Q: What are the two sequences?

A: The target is a carboxypeptidase regulatory-like domain-containing protein from Natrialba: MATSRQLTVDLADTEAIIGRPLTIRVRDSSCRPVEGATVRTATGSKTARTNADGYCQLTFHSPGFWQLFVTRDSDERHTYRPTTTLVRAITAGAATQRTRRAIACRV

The starting binder is a nanobody: QVQLQESGGGLVQPGGSLRLSCAASGSTYSFYFAGWYRQVPGKERELVATISSDGSALFADSARGRFTISRGNAKNTVYLQMNNLKPEDTAVYYCWSYSESSGWIPTWGQGTQVTVSS

A model of the two together, with the target as the first chain:
């Protein structure tokens, strides 16, 4: 029987700077990296897959709130419960002197 | 396979209200995420509201405090209640859903026009 893994997402900053890549890490609730997870916007206009260490990047080109969906297809060993997060894309001027992280895995 | 149909759009004056409905059809309906996006011609679709399978909701800043999202009793319908509508809310509103049975590809409705005009 495949066991269930809850996806989590870590963001170095929940405010993405327009034109600069946002680093995203996908792990499970046991803080293990998840390779091959898809991170995408609702329309799929921005999409990326995580590498072996659970990392990927997305770049935004207009301001606003973007919802990211994190999914991973089931395999023989695991099913994966999805997660979602919000990112605010802002201009570099609006972002000065602040960093807001979203870290699900803390050990 | 899930198919989504929106209803409830129309013409309304500023300050008015509309309730959009999204009905799912198909053999088995279950979603992890569902919700509403909107699109003004020439722009990307933008988030309005999302509801998760556990009932929690997320809203774009433009919708917060004016819109609510809810799930129908049979869990095959999602509603967007829009109050205090403004001309800048004029757009085509799209229902969507995400589920593993759909291969984690979003299912979109055809859209319903909302026009807020004085």
């Amino acid at each position: 029987m495949a066991t269930s893994r809850q996806l989590t997402v870590d963001l170095a900053d929940t405010e993405a700077i327009i034109g600069r890549p946002l680093t995203i890490r996908v792990r499970d609730s046991s803080c293990r990296p998840v390779e091959g997870a898809t991170v995408r916007t609702a329309t799929g206009s921005k999409t990326a897959r995580t590498n072996a260490d659970g990392y990927c990047q997305l770049t935004f080109h207009s301001p606003g709130f973007w919802q990211l969906f994190v999914t991973r297809d089931s395999d023989e060993r695991h099913t994966y419960r999805p997660t979602t997060t919000l990112v605010r894309a802002i201009t570099a001027g609006a972002a000065t002197q602040r960093t807001r992280r979203a870290i699900a895995c803390r050990v | 396979q899930v198919q989504l149909q929106e209803s409830g759009g129309g013409l309304v004056q500023p300050g008015g209200s509309l309730r959009l409905s999204c009905a799912a059809s198909g053999s088995t309906y279950s979603f992890y995420f569902a919700g509403w996006y909107r699109q003004v011609p020439g722009k990307e679709r933008e988030l309005v509201a999302t509801i998760s399978s556990d009932g929690s909701a997320l809203f774009a800043d433009s919708a917060r405090g004016r819109f609510t999202i809810s799930r129908g009793n049979a869990k095959n319908t999602v509603y967007l209640q829009m109050n205090n509508l403004k001309p800048e809310d004029t757009a085509v509103y799209y229902c969507w859903s995400y589920s593993e049975s759909s291969g984690w590809i979003p299912t979109w409705g055809q859209g319903t026009q909302v026009t807020v005009s004085s």

Both are numbered sequentially, without an antibody numbering scheme. All structures and effects on binding here are computed, so they are plausible estimates rather than measurements.

Q: Where does the nanobody sit?

A: On a face of the target formed by strands carrying Arg40, Phe65, Gln67, Phe69, Thr71, Thr84, Leu86 and Arg88, bordered by loop residues such as Ala42, Asp73, Ser74 and Pro82. It uses its framework as well as its three CDR loops.

Q: What does the first step, Thr50Trp in CDR2, do?

A: It underperforms the starting design in silico. Thr50 hydrogen-bonds to and packs against the target's Gln67. With tryptophan no reliable pose emerges, perhaps because the ring is hard to fit among these neighbours.

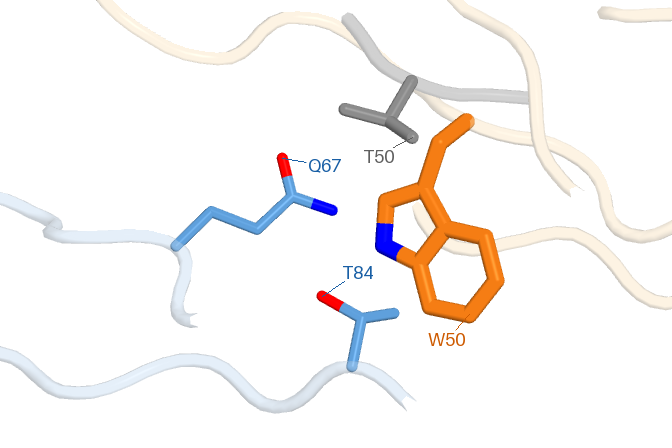
Thr50Trp near Gln67 and Thr84, with the old side chain gray, the new one orange and target residues blue. Only one of the repeated predictions is pictured each time, with dashes for its possible hydrogen bonds; the text goes by what most predictions agree on, which may be fewer bonds.

Q: And Pro106Tyr in CDR3?

A: It is predicted to bind far worse. Pro106 only grazes the target's Arg40 and Ala42, yet the variant has no dependable pose. Proline's rigidity may help shape the loop.

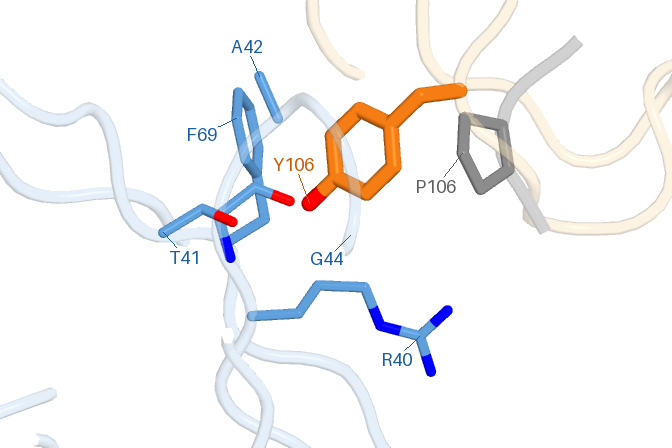
Pro106Tyr near the target's Arg40, Ala42 and Phe69.

Q: What about Thr50Trp with Leu58Met in CDR2 and Ser102Arg in CDR3?

A: The trio is predicted to diminish binding. Originally Thr50 meets the target's Gln67, Leu58 rests on its Leu86, and Ser102 has no lasting partner. The new pose is uncertain, and the extra replacements do not rescue Trp50.

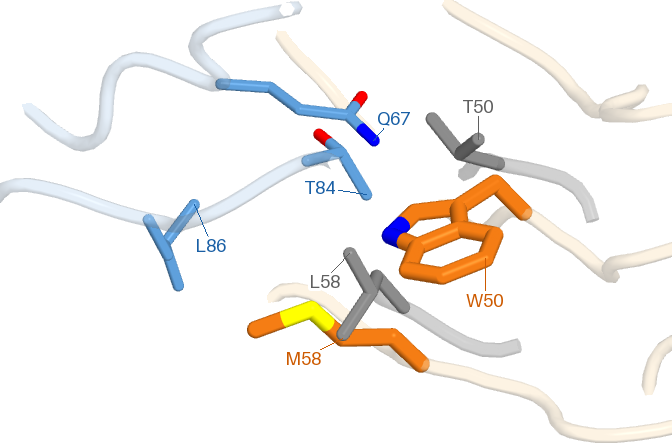
Thr50Trp and Leu58Met near the target's Gln67, Thr84 and Leu86.

Q: How does Thr50Ile fare?

A: It underperforms badly in silico, with no trustworthy pose. Isoleucine is branched like threonine but cannot hydrogen-bond through its side chain to the target's Gln67, which may contribute.

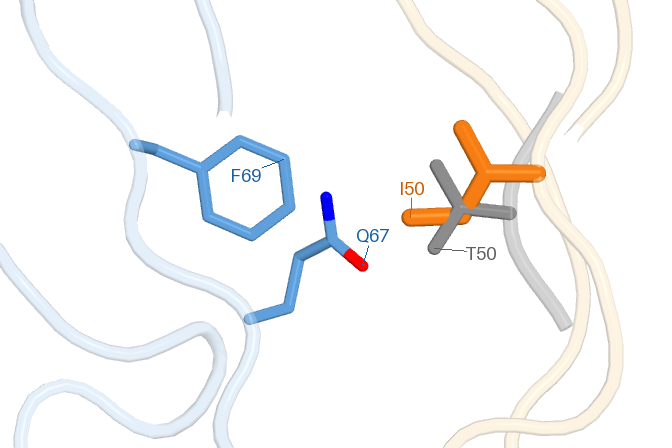
Thr50Ile near the target's Gln67 and Phe69.

Q: And Tyr32Phe in CDR1?

A: The prediction is for worse binding. Tyr32 lies against the target's Pro82. Phenylalanine lacks only the hydroxyl, yet the pose becomes uncertain, which that contact does not explain.

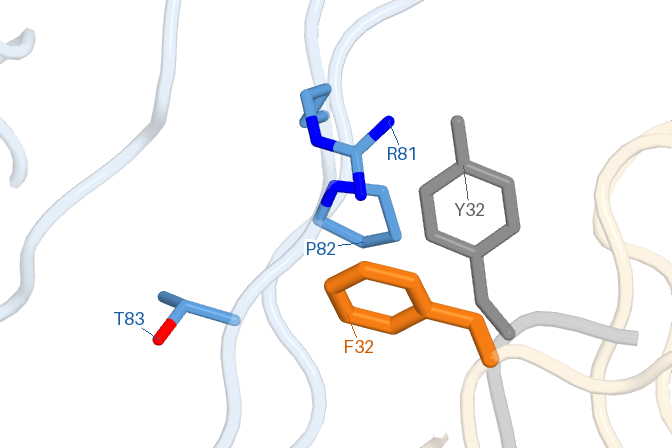
Tyr32Phe near the target's Arg81, Pro82 and Thr83.

Q: What if Thr50Trp comes with Tyr98Met in CDR3?

A: The pair outperforms the start in silico and becomes the current lead. Trp50 packs against the target's Gln67 and Thr84. Where Tyr98 touched the target's Phe69 and Thr71, Met98 touches Arg40 and Phe69. Since Thr50Trp alone underperforms, methionine makes the difference in this setting, perhaps because a slim, flexible chain eases crowding around Phe69.

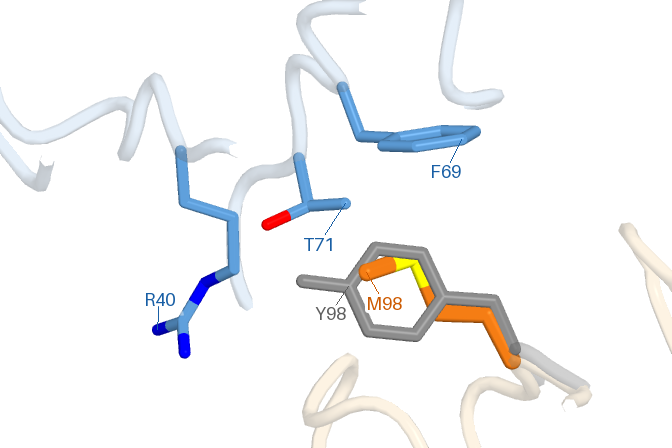
Tyr98Met near the target's Arg40, Phe69 and Thr71.

Q: From there, what about Leu58Gln and Met98Ile?

A: Together they are predicted to diminish binding sharply, and no reliable pose remains. Glutamine puts a polar group by the target's Leu86, while branched isoleucine may fit poorly against its Arg40 and Phe69. Either could be responsible.

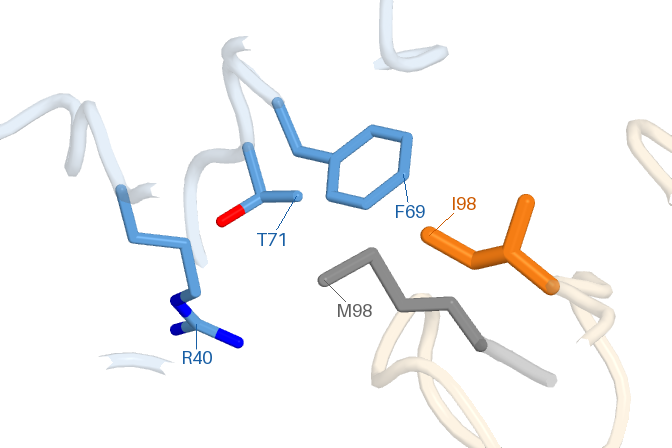
Met98Ile near the target's Arg40, Phe69 and Thr71.

Q: And Tyr32Arg, Trp50Phe and Pro106Lys?

A: This set is predicted to bind much worse. It alters the residues touching the target's Pro82, Gln67, Thr84 and Arg40, and leaves the pose unresolved. Lysine could be repelled by Arg40, but the effects cannot be separated.

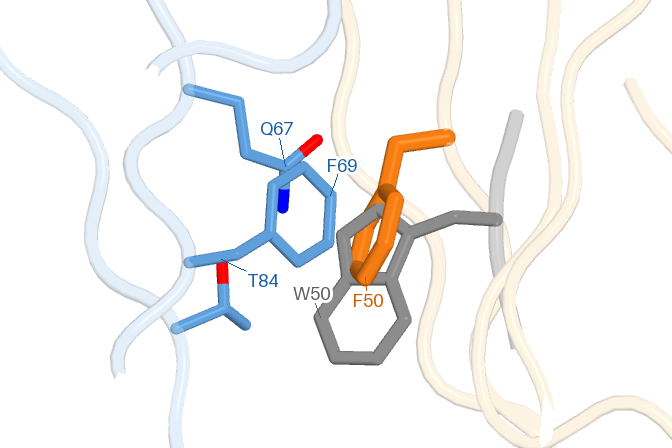
Trp50Phe near the target's Gln67, Phe69 and Thr84.

Q: What does Leu58Met do by itself?

A: It is predicted to boost binding and joins the current lead. Methionine keeps leucine's contact with the target's Leu86. Elsewhere, binder Glu100 gains a hydrogen bond to the backbone of target Ser74, and the backbone of binder Trp104 gains one to target Arg40. Binder Phe33 leaves target Thr83, and binder Tyr37 loses its bond to target Gln67. The flexible chain may let the nanobody settle differently.

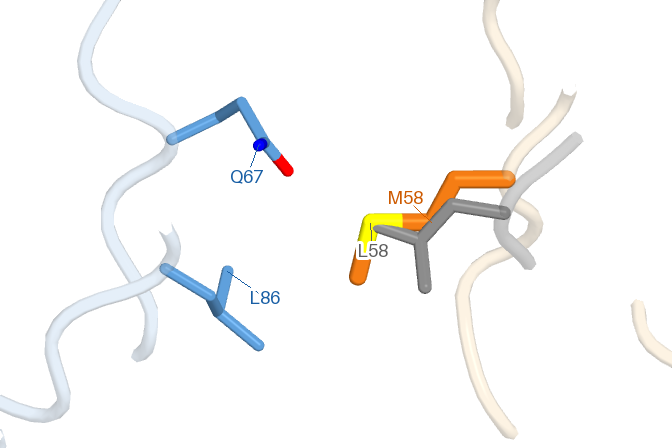
Leu58Met near the target's Gln67 and Leu86.

Q: And Ser102Arg alone?

A: It outperforms the current lead in silico and is kept. Neither side chain touches the target consistently, and Trp104's backbone bond to the target's Arg40 disappears, so contacts do not account for the gain.

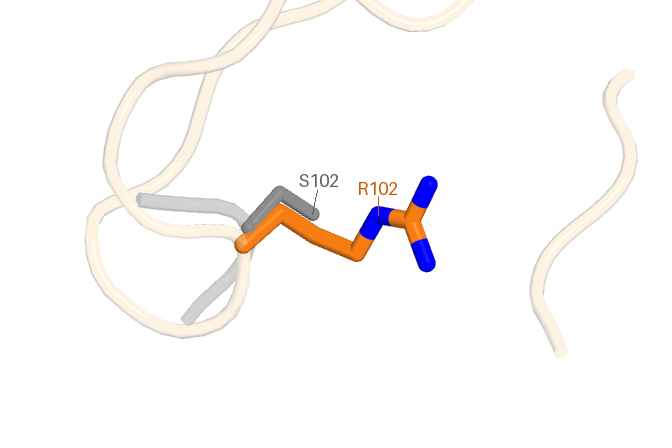
Ser102Arg, with no target residue close enough to be drawn.

Q: What about Trp104Asp in CDR3?

A: It is predicted to bind far worse. Trp104 spreads over the target's Thr71, Asp73 and Pro82, whereas the variant has no dependable pose. Aspartate probably gives up that cover while bringing a like charge toward Asp73.

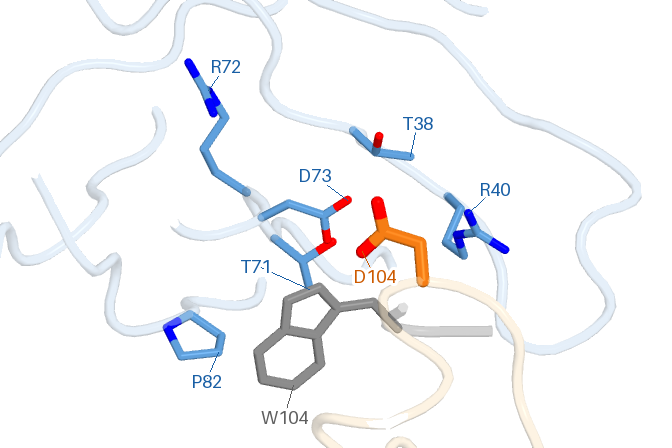
Trp104Asp, laid onto the earlier pose, near the target's Thr71, Asp73 and Pro82.

Q: And Asp54Trp in CDR2?

A: In silico it underperforms by a wide margin. Neither residue has a stable target contact, but the interface shifts. Binder Trp50 loses the hydrogen bond it now makes to target Gln67 and its packing on Phe69, and binder Glu100 loses its bond to target Ser74's backbone. Binder Tyr37 and Leu47 pick up Gln67, apparently without compensating. Aspartate's charge may suit the target's nearby Arg81.

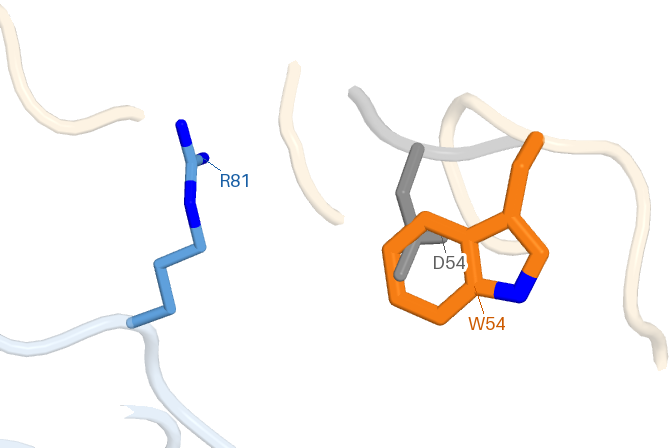
Asp54Trp near the target's Arg81.

Q: How do Trp50Gln, Met98Ser and, in CDR3, Gly103Leu fare?

A: They are predicted to diminish binding greatly, leaving no credible pose. Trp50 and Met98 both cover the target's Phe69, and smaller polar residues would likely expose it. Gly103 only brushes the target's Asp73 but may give the loop needed freedom. No single cause stands out.

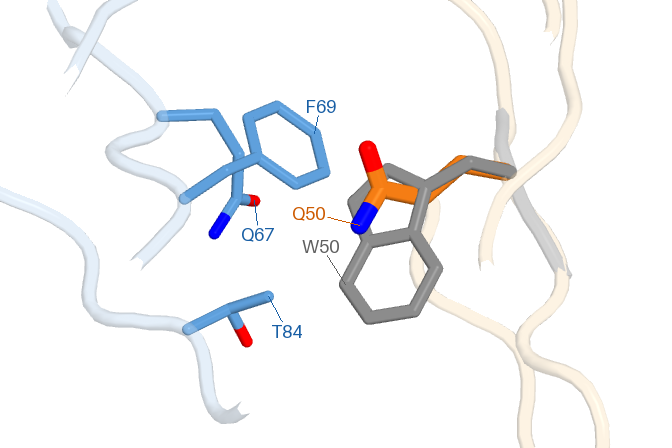
Trp50Gln, laid onto the earlier pose, near the target's Gln67, Phe69 and Thr84.

Q: What about Thr28Ile and Phe33Ser in CDR1?

A: Much worse binding is predicted, and the pose is uncertain. Thr28 has no regular partner, while Phe33 spans the target's Phe69, Pro82 and Thr84. Losing that ring is the likelier cause, though it is not isolated.

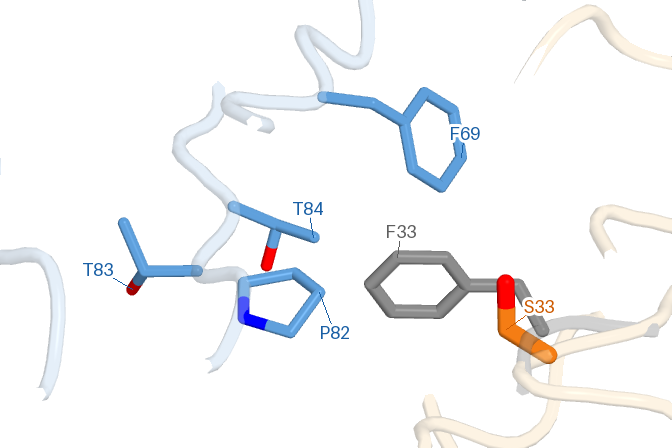
Phe33Ser, laid onto the earlier pose, near the target's Phe69, Pro82, Thr83 and Thr84.

Q: And Asp54Tyr with Trp104Tyr?

A: The pair underperforms heavily in silico. Tyr54 gains a hydrogen bond to the target's Arg81, but Tyr104 retains only Pro82, giving up Thr71 and Asp73. Binder Trp50 and Glu100 lose the same contacts as with Asp54Trp, so the smaller ring at 104 may not be solely responsible.

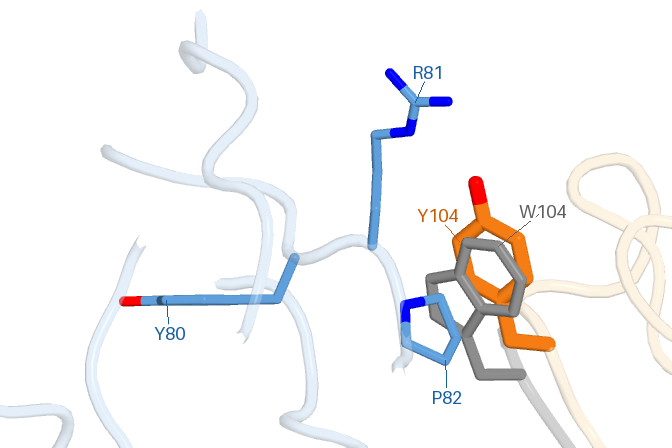
Trp104Tyr, with the old binder laid onto the new pose, near the target's Tyr80, Arg81 and Pro82.

Q: What does Trp96Thr in CDR3 do?

A: It is predicted to bind worse. Trp96 packs against the target's Phe69, which threonine seems too short to reach. The binder's hydrogen bonds from Trp50 to target Gln67 and from Glu100 to target Ser74's backbone also go.

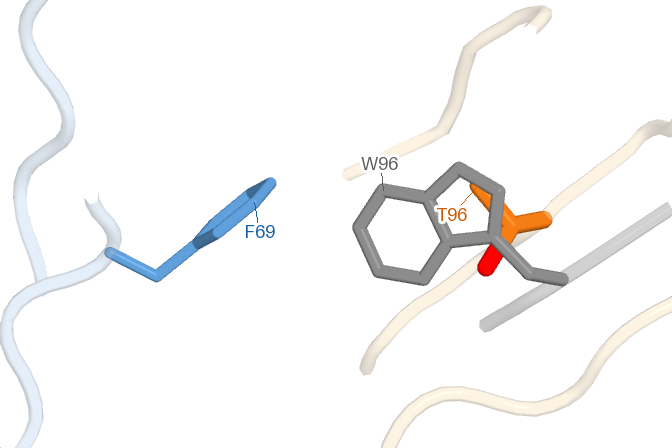
Trp96Thr near the target's Phe69.

Q: And Trp50Thr with Ser56Arg in CDR2 and Arg102Glu?

A: This combination is predicted to boost binding and becomes the current lead. Thr50 keeps the hydrogen bond and packing with the target's Gln67 but releases Phe69 and Thr84. Binder Met58 now reaches target Gln67 and Thr84, perhaps using the freed space, and binder Leu47 meets target Phe65. Positions 56 and 102 make no persistent contact before or after, and no replacement can be credited alone.

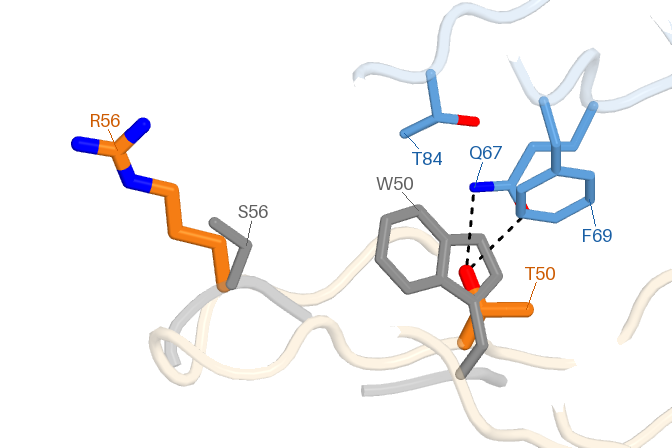
Trp50Thr and Ser56Arg, shown with the target's Gln67, Phe69 and Thr84.

Q: Which design is best overall?

A: That one. It carries Ser56Arg, Leu58Met, Tyr98Met and Ser102Glu, has a confidently modelled interface, and is predicted to bind far better than the start.

Its sequence is: QVQLQESGGGLVQPGGSLRLSCAASGSTYSFYFAGWYRQVPGKERELVATISSDGRAMFADSARGRFTISRGNAKNTVYLQMNNLKPEDTAVYYCWSMSESEGWIPTWGQGTQVTVSS

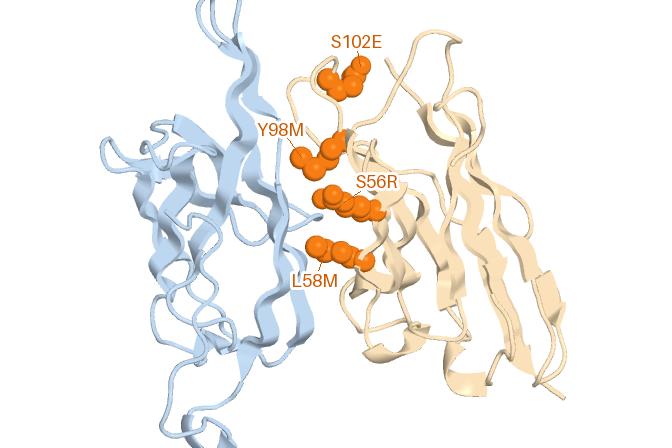
The final complex, with the target pale blue, the binder pale orange and side chains that differ from the start as orange spheres.

Q: What does this target want from a binder?

A: The predictions favor nonpolar cover for the target's Phe69, from aromatic Phe33 and Trp96 and flexible Met98. Around its Pro82 they favor the rings of Tyr32, Phe33 and Trp104, the last also covering target Thr71 and Asp73. Methionine suits binder position 58, over the target's Leu86. Position 50 does well with a side chain able to hydrogen-bond to target Gln67: threonine, or tryptophan when Met98 accompanies it.

At the edges, the best model pairs binder Glu100 with target Ser74 and forms a salt bridge from binder Asp61 to target Arg88, while framework residues Tyr37, Leu47 and Trp108 pack against the target's Ala42 and Phe65. None of these is varied here. Binder position 102 appears to accept either charge.

The predictions argue against shrinking the central aromatics at binder positions 33, 96 and 104, isoleucine at 50, bulky rings in place of Asp54, and replacing Pro106. They also favor judging replacements in context, since one that underperforms alone can do well with a different neighbour.